# Reshaping an antibody interface with hypoxanthine phosphoribosyltransferase

The target was hypoxanthine phosphoribosyltransferase: MARIKLIDKVFETSITETQIQEHVKAVADRINKDMADKNPLLLAVLNGSFMFAADLMRMLTIPCEISFVKLASYQGTTSTGKIKEVIGINEDLAGRTVIIVEDIVESGLTIKRMIESLGTRSPKSIHICTLLIKPDRLTVPLDVEYAAFEIPNDFIVGYGLDYNQQGRNLRDIYTVVEE

The starting antibody Fv, numbered sequentially along each chain, was: VH: DVQLQESGPSLVKPSQTLSLTCSVTGDSITYEFWSWIRKFPGNRLEYMGFVFNGGITYYNPSLKSRISITRDTSKNQYYLDLNSVTTEDTATYYCANFIGEYWGQGTLVTVSA VL: DIVLTQSPATLSVTPGNSVSLSCRASQSVGKRLHWYQQKSHESPRLLIKYATTLNSGIPSRFSGSGSGTDFTLSINSVETEDFGMYFCQQTNGGLYTFGGGTKLEIK

Structure prediction before any mutation:
Amino acid sequence: MARIKLIDKVFETSITETQIQEHVKAVADRINKDMADKNPLLLAVLNGSFMFAADLMRMLTIPCEISFVKLASYQGTTSTGKIKEVIGINEDLAGRTVIIVEDIVESGLTIKRMIESLGTRSPKSIHICTLLIKPDRLTVPLDVEYAAFEIPNDFIVGYGLDYNQQGRNLRDIYTVVEE
Amino acid sequence: DVQLQESGPSLVKPSQTLSLTCSVTGDSITYEFWSWIRKFPGNRLEYMGFVFNGGITYYNPSLKSRISITRDTSKNQYYLDLNSVTTEDTATYYCANFIGEYWGQGTLVTVSA
Amino acid sequence: DIVLTQSPATLSVTPGNSVSLSCRASQSVGKRLHWYQQKSHESPRLLIKYATTLNSGIPSRFSGSGSGTDFTLSINSVETEDFGMYFCQQTNGGLYTFGGGTKLEIK
């Protein structure tokens, strides 16, 4: 297993590029089968999902659309409790099959808040696709339909995930090592 | 192919809780929005609310203090609880998916002493 | 609250003729307006979704038009099976309200 240093932390390879591509392909195959006649709209949550979303789209063989959103955790929970969008959605969601694309699902709270916001736009259905899920961290009773990997509660980087904006361009996924 | 069926009591006393079950067959309830709607005497329809994944709900504000909608995906069922009913809650209750592509047959619930 | 006003309350028609049913919203609902038919002792049946989209299995003599506040359901060459109640519903946030209905009856 290769080791790398990002800033003040050392990381070790935990999921290789080959494993990532195999599991992303398996997710794509399921979506291709399930959504063949639904023209799904993928809503990819920036920044961390960008690499997963790109690979996923290249493996989808059905009519589909993609848009990107970027959420701010800061002012998104003002006195109204609503998520603030840094980059919003202009597409008409009415009657659409929507697939939220995330890099990682931990507590599920961000996705729950997204669904609450998106539901006001009358989509037909909302589905969740994530590269990684930490099932032990999940506090929302959320059924996640498409997950490429289930992982323990570790700190990870690579393939779009970052440590202080570093490491998103790594081909493999790395886990922090104790030092 | 998708079918919805309401079940529950047809008579409820004032101040009690009205509890109904919607059983869905032919498809999974997991990833869609599922609704309760009622029709009063005189043909007035009222949207009561929906339930979705993650325990996400919407409730008609006029019912918000009294209504609860829940689901059990392992049974492919969702539920209505309406607390503190009065005779004004007498209606035919329907379950349906959010945009009304599928409806149950409806169940008449009478609230009387 | 968004109020939907349907007119007329009752519409009498001879089979074979065409009709239009009106639904007016008190504020814009975009295209989030749906049309239902309900016959005696039956559940509502979705005809038109999102103002203009014909629901699967609905005869092409039904069509919907409009956006914003003014919406129309059209029935081209009414058949005897078309008689009954017609409701509009909006799903543009808030209360997801229904109109009061239009009764379509034989002349």

Every structure and every effect on binding described here came from computational prediction, and none was measured.

## The VH loops

Trial 1 combined VH Asn53Met and Ile56Lys, and ranked far lower than the starting sequence, which was kept. Asn53 had hydrogen-bonded to the backbone of target Asp143, while Ile56 lay against target Lys112, Ile115 and Glu116. The variant could not be placed reliably. Methionine lacks the amide for that bond, and a lysine near target Lys112 may have been repelled.

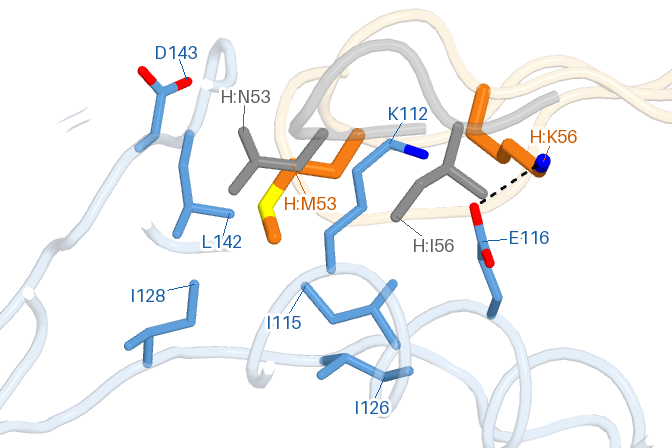
VH Asn53Met and Ile56Lys, with old side chains gray and new ones orange, beside target Lys112, Ile115, Glu116 and Asp143 in blue. Dashes in these pictures mark polar contacts in a single prediction; the description keeps to bonds found in a majority of the models.

Trial 2, VH Asn53Gln with Ile56Val, gave a predicted gain and became the parent sequence. Glutamine, also an amide, preserved the bond to the target Asp143 backbone. The smaller valine stayed against target Ile115 and Glu116 but left Lys112, and VL Arg32 gained a hydrogen bond to the target Thr120 backbone. Conserving each position's chemistry probably mattered, though neither change was tested alone.

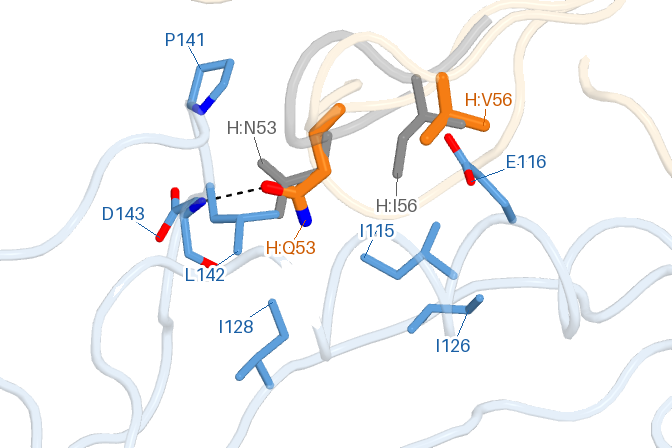
VH Asn53Gln and Ile56Val with target Ile115, Glu116 and Asp143.

In trial 3, VH Tyr31Ile and Glu101Gln made a far poorer predicted binder and were dropped. Tyr31 had rested on target His127, Asp143 and Glu145, hydrogen-bonding to Asp143 and, backbone to backbone, to Ile126. Glu101 had formed a salt bridge with target Lys124. No dependable complex emerged, plausibly because the aromatic ring, the negative charge or both were needed.

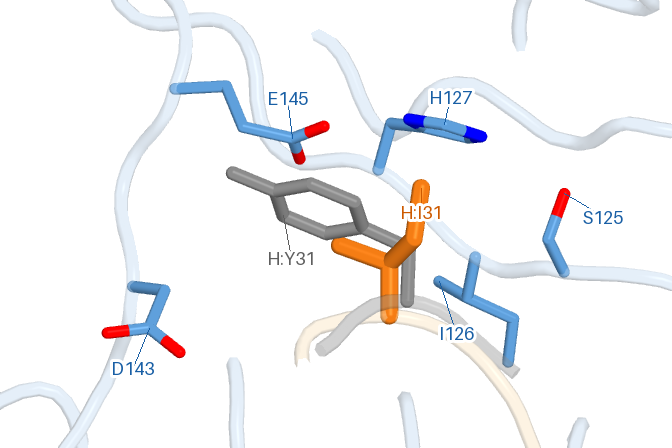
VH Tyr31Ile with target Ile126, His127, Asp143 and Glu145.

Trial 4 introduced VH Phe98Leu, VH Ile99Val and VL Asn55Glu. The modelled interaction got stronger, and all three entered the parent sequence. Leu98 still met target Ser122, Val99 only grazed the target Lys124 that isoleucine had leaned on, and VL position 55 remained unengaged. Elsewhere, VH Phe33 reached target Pro123, VH Phe50 reached target Gly119, and VL Tyr96 hydrogen-bonded to target Ser122, although VL Arg32 lost its bond to target Thr120. Smaller CDR-H3 side chains may have let their neighbours settle closer.

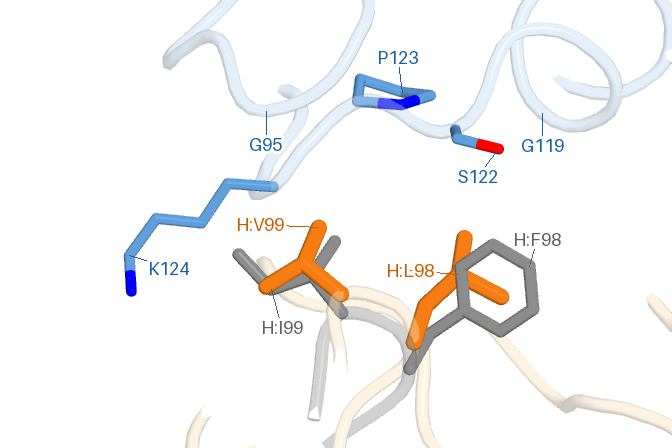
VH Phe98Leu and Ile99Val with target Ser122, Pro123 and Lys124.

Trial 5, comprising VH Phe50His, VH Gly55Phe and VL Gly93Ser, was predicted to be harmful and was set aside. His50 lost the contact with target Gly119, and Ser93 lost a faint one with target Thr120. Phe55 found target Lys112, Pro141 and Leu142, but the backbone bond from VH Gly54 to Pro141 disappeared, as did the hold of VH Tyr31 on target Asp143. The added bulk seemingly displaced established hydrogen bonds.

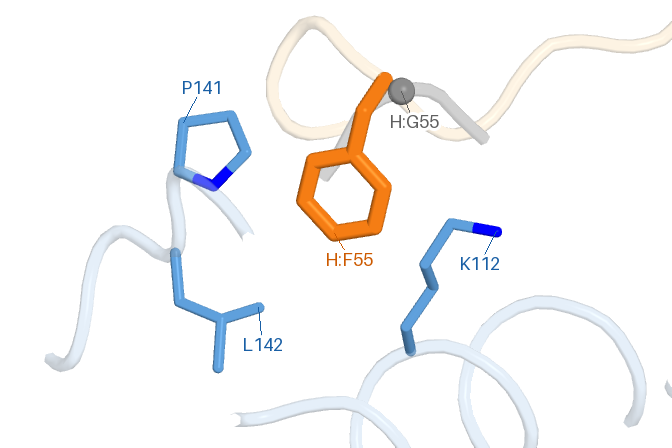
VH Gly55Phe with target Lys112, Pro141 and Leu142.

VH Gly54Ser, Glu101Ser and Tyr102Trp, in trial 6, brought a large predicted loss and were discarded. In the parent sequence, Gly54 bonded to the target Pro141 backbone, Glu101 paired with target Lys124, and Tyr102 brushed that lysine. The variant's placement was uncertain. Serine cannot form the salt bridge, and at position 54 it may also have hindered a loop shape available to glycine.

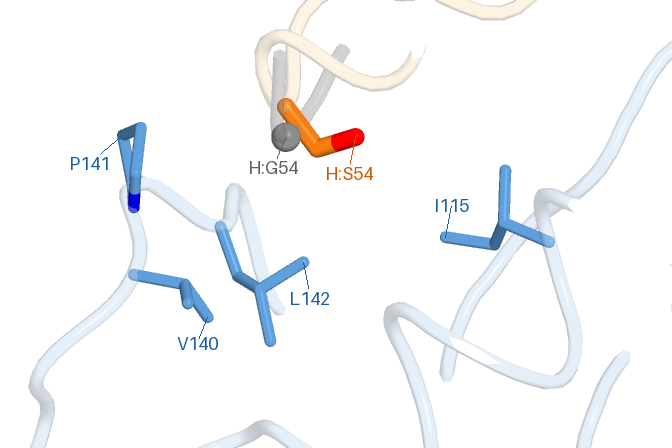
VH Gly54Ser with target Val140, Pro141 and Leu142.

## The VL loops and the CDR-H2 turn

Trial 7 paired VL Arg32Tyr with Gly94Pro and ranked lower, leaving the parent sequence unchanged. Arg32 had hydrogen-bonded to the target Arg121 backbone. Tyr32 instead bonded to target Asp92 and lay against Asp92 and Ala94, while VL Lys31 gained a salt bridge to Asp92. VL position 94 had no lasting contact in either form, so the contacts did not explain the loss.

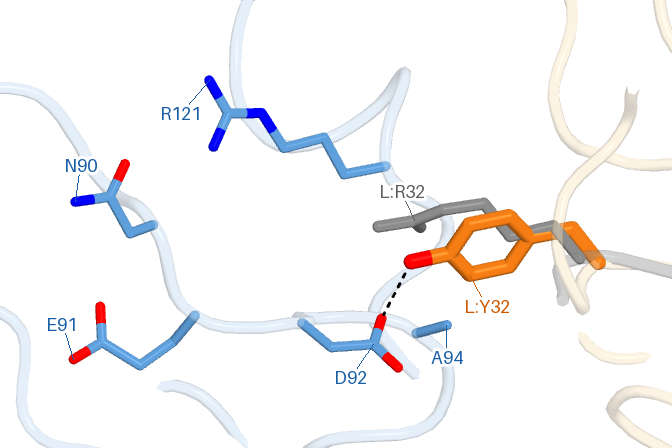
VL Arg32Tyr with target Asp92, Ala94 and Arg121.

With VH Gly54Ile and Glu101Trp in trial 8, the modelled interaction got weaker, and neither was kept. Ile54 touched target Lys112 and Leu142 but gave up the backbone bond to Pro141, and Trp101 offered nothing in place of the salt bridge to target Lys124. VH Val99 gained contact with target Ser122, but VH Thr30 left target Asp143 and VL Tyr50 lost its bond to target Gly95. The new packing apparently could not repay these losses.

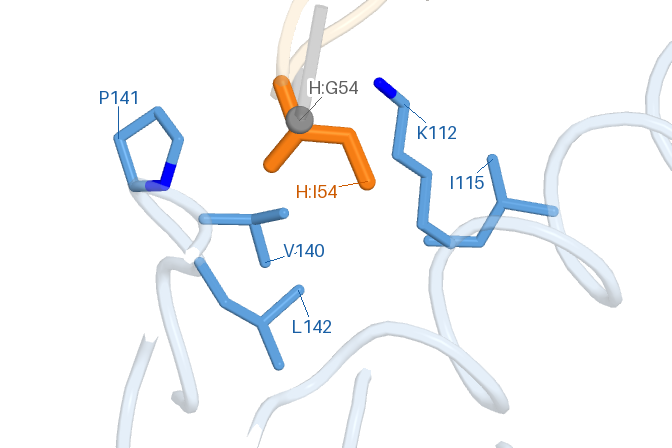
VH Gly54Ile with target Lys112, Pro141 and Leu142.

Trial 9, VH Gly55Leu with VL Tyr50Trp, produced a poorer predicted binder and went no further. Leu55 pressed against target Lys112 and Val140, but the hydrogen bonds from VH Gly54 to target Pro141 and VH Tyr31 to target Asp143 vanished. The same had happened with Phe55, suggesting that bulk here shifted the VH loops. Trp50 kept target Ala94 and met Ser122, but lost tyrosine's bond to the Gly95 backbone.

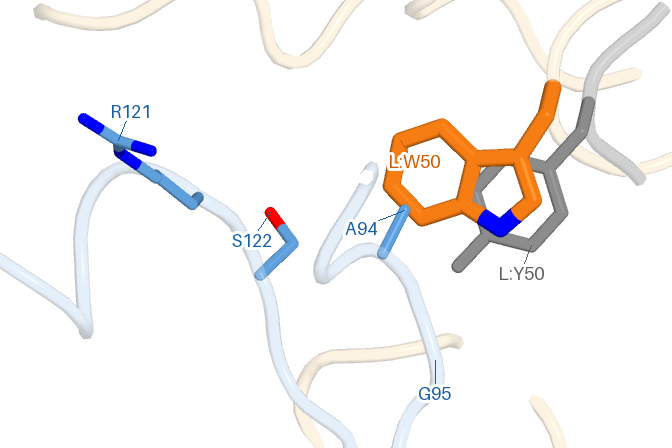
VL Tyr50Trp with target Ala94, Gly95 and Ser122.

Trial 10 joined VH Gly54His to VL Thr91Phe, ranked far lower and was rejected. His54 still bonded to the target Pro141 backbone and also touched Leu142 and Asp143, but VH Thr30 and Gln53 lost their interactions with Asp143. Phe91 reached target Ala94, whereas threonine had skimmed Thr120 and Ser122. Either larger side chain could have crowded the interface.

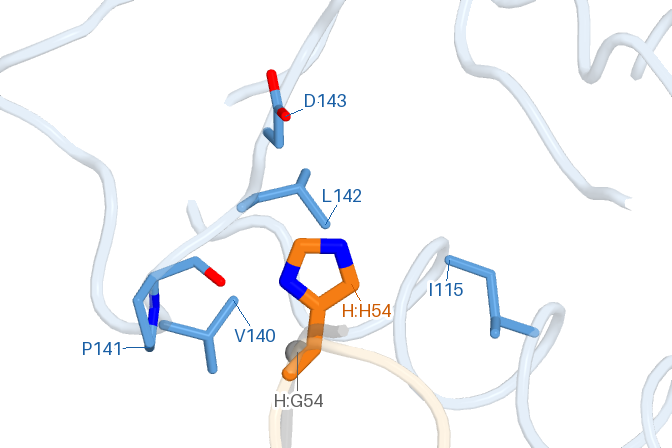
VH Gly54His with target Pro141, Leu142 and Asp143.

In trial 11, VH Tyr31Trp and VL Arg32Trp were predicted to be very harmful, so the parent sequence stood. No trustworthy arrangement was found for the variant. Tryptophan lacks the hydroxyl that Tyr31 could offer target Asp143, and its broad ring may have fitted poorly there or where Arg32 had bonded to the target Arg121 backbone.

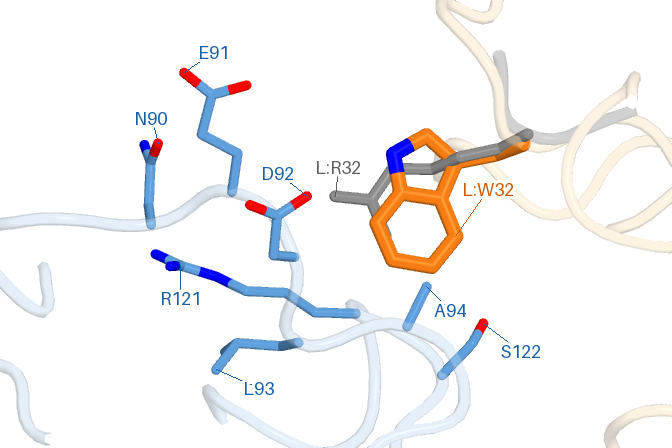
VL Arg32Trp, overlaid on the earlier design's pose, with target Asp92, Ala94 and Arg121.

Trial 12 combined VL Arg32Tyr with Thr91Ser. It ranked higher and became the parent sequence. As in trial 7, Tyr32 exchanged the bond to target Arg121 for a hydrogen bond to Asp92 and packing against Asp92 and Ala94, while VL Lys31 paired with Asp92. Ser91, like threonine, only skimmed target Thr120 and Ser122. Similar contacts thus accompanied opposite outcomes, which pointed to the partner changes: serine may have eased the fit, proline may have strained it, or both.

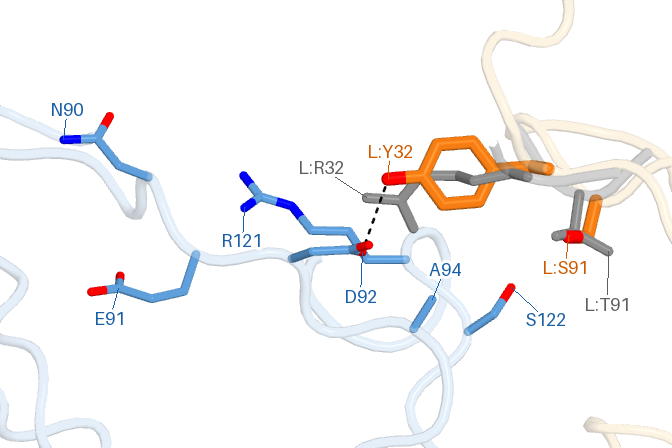
VL Arg32Tyr and Thr91Ser with target Asp92, Ala94, Arg121 and Ser122.

## CDR-H2 and CDR-L3

VH Tyr58Leu, VL Gly94Pro and VL Leu95Ile, in trial 13, were predicted to be harmless but no real improvement, and were not adopted. None of the old residues had engaged the target steadily. Of the new ones, only Leu58 came within faint reach of target Thr120, consistent with these positions being peripheral.

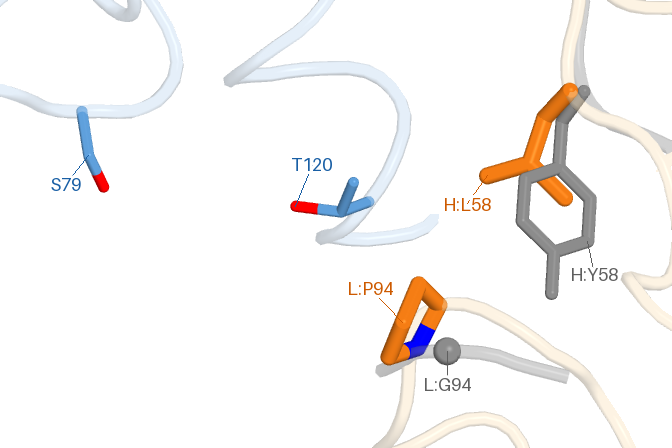
VH Tyr58Leu and VL Gly94Pro with target Ser79 and Thr120.

Trial 14 made VH Phe52Trp and Gly54Tyr, a large predicted loss that was not carried forward. Phe52 had sat on the hydrophobic target residues Ile115 and Ile126, near the bond from Gly54 to target Pro141. The variant had no reliable binding position, perhaps because two enlarged residues overfilled this region.

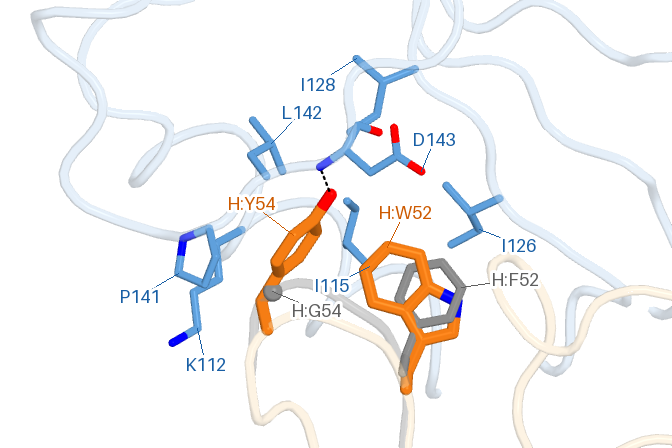
VH Phe52Trp and Gly54Tyr with target Ile115, Ile126 and Pro141.

Trial 15, VL Asn92Tyr with Gly94Pro, ranked about level with the parent sequence, which was retained. Neither position held a lasting target contact before or after, so the added ring presumably had nothing to engage.

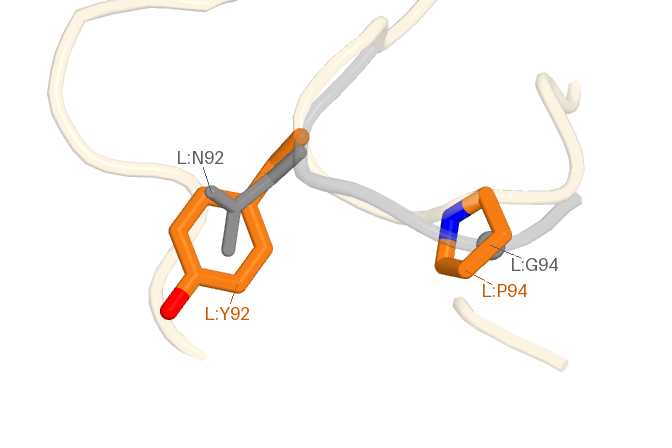
VL Asn92Tyr and Gly94Pro, with no target residue near enough to draw.

## CDR-H3 and CDR-L3

In trial 16, VH Glu101Asp came with VL Gly94Pro and Leu95Ile. The modelled interaction got much weaker, and the changes were dropped. Asp101 kept the salt bridge to target Lys124 but lost glutamate's packing against it. The changed VL residues stayed clear of the target, while VL Tyr32 stopped packing against target Asp92.

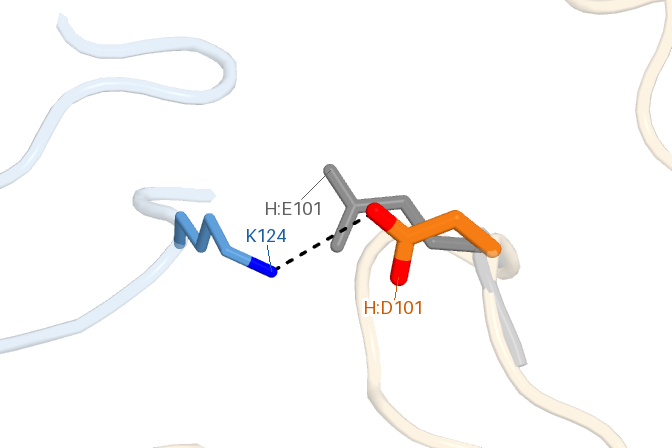
VH Glu101Asp with target Lys124.

Trial 17 used only VH Glu101Asp and VL Gly94Pro, and gave a predicted loss, so it too was set aside. Again the salt bridge survived without the packing, and Pro94 made no steady contact. Since proline had been tolerated in trials 13 and 15, the shorter acid was the likelier cause. The steeper fall in trial 16 suggested that VL Leu95Ile added a cost in that combination, although none was evident in trial 13.

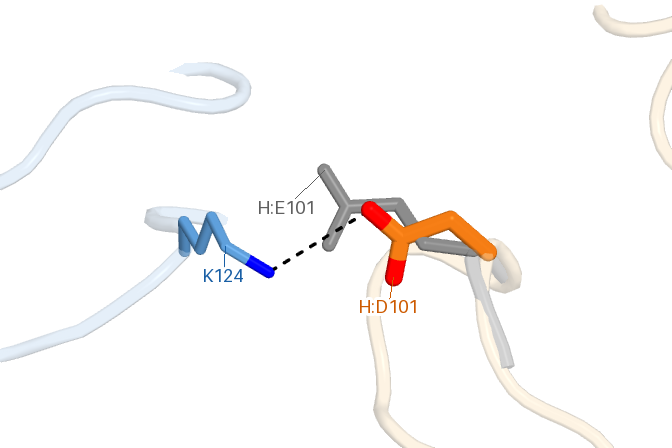
VH Glu101Asp beside target Lys124.

## The whole interface

The best design came from trial 12 and ranked far higher than the start. It carried VH Asn53Gln, Ile56Val, Phe98Leu and Ile99Val, together with VL Arg32Tyr, Asn55Glu and Thr91Ser, and its interface was predicted with confidence.

Its sequence was: VH: DVQLQESGPSLVKPSQTLSLTCSVTGDSITYEFWSWIRKFPGNRLEYMGFVFQGGVTYYNPSLKSRISITRDTSKNQYYLDLNSVTTEDTATYYCANLVGEYWGQGTLVTVSA VL: DIVLTQSPATLSVTPGNSVSLSCRASQSVGKYLHWYQQKSHESPRLLIKYATTLESGIPSRFSGSGSGTDFTLSINSVETEDFGMYFCQQSNGGLYTFGGGTKLEIK

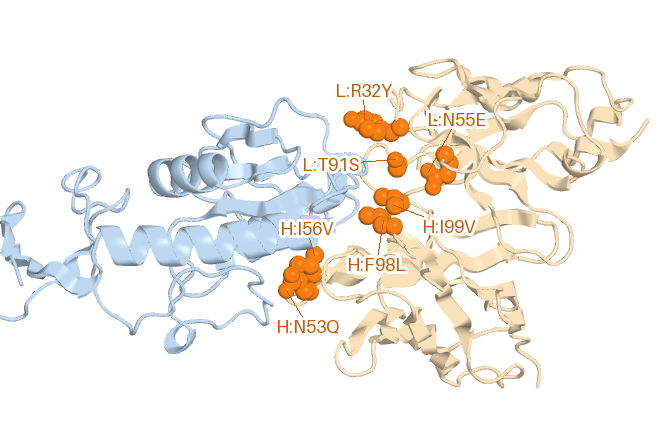
The final complex, with the target pale blue, the binder pale orange and side chains that differ from the start as orange spheres.

In VH, the predictions favored tyrosine at 31 and an amide at 53, both hydrogen-bonding to target Asp143. Phenylalanines at 33 and 52 and a compact hydrophobic residue at 56 covered the surface around target Ile115 and Ile126. Glutamates at 32 and 101 paired with target Lys124, and at 101 length appeared to matter as well as charge. Modest aliphatic residues suited 98 and 99.

In VL, they favored Lys31 and Tyr32 facing target Asp92, accompanied by a small serine at 91. Tyrosines at 50 and 96 supplied hydrogen bonds to target Gly95 and Ser122, respectively.

Because changes came in groups, individual preferences remained inferences. Still, every variant that replaced VH Tyr31, Gly54, Gly55 or Glu101 ranked lower. Above all, the predictions argued against enlarging the CDR-H2 glycines, where extra packing repeatedly came at the expense of existing hydrogen bonds.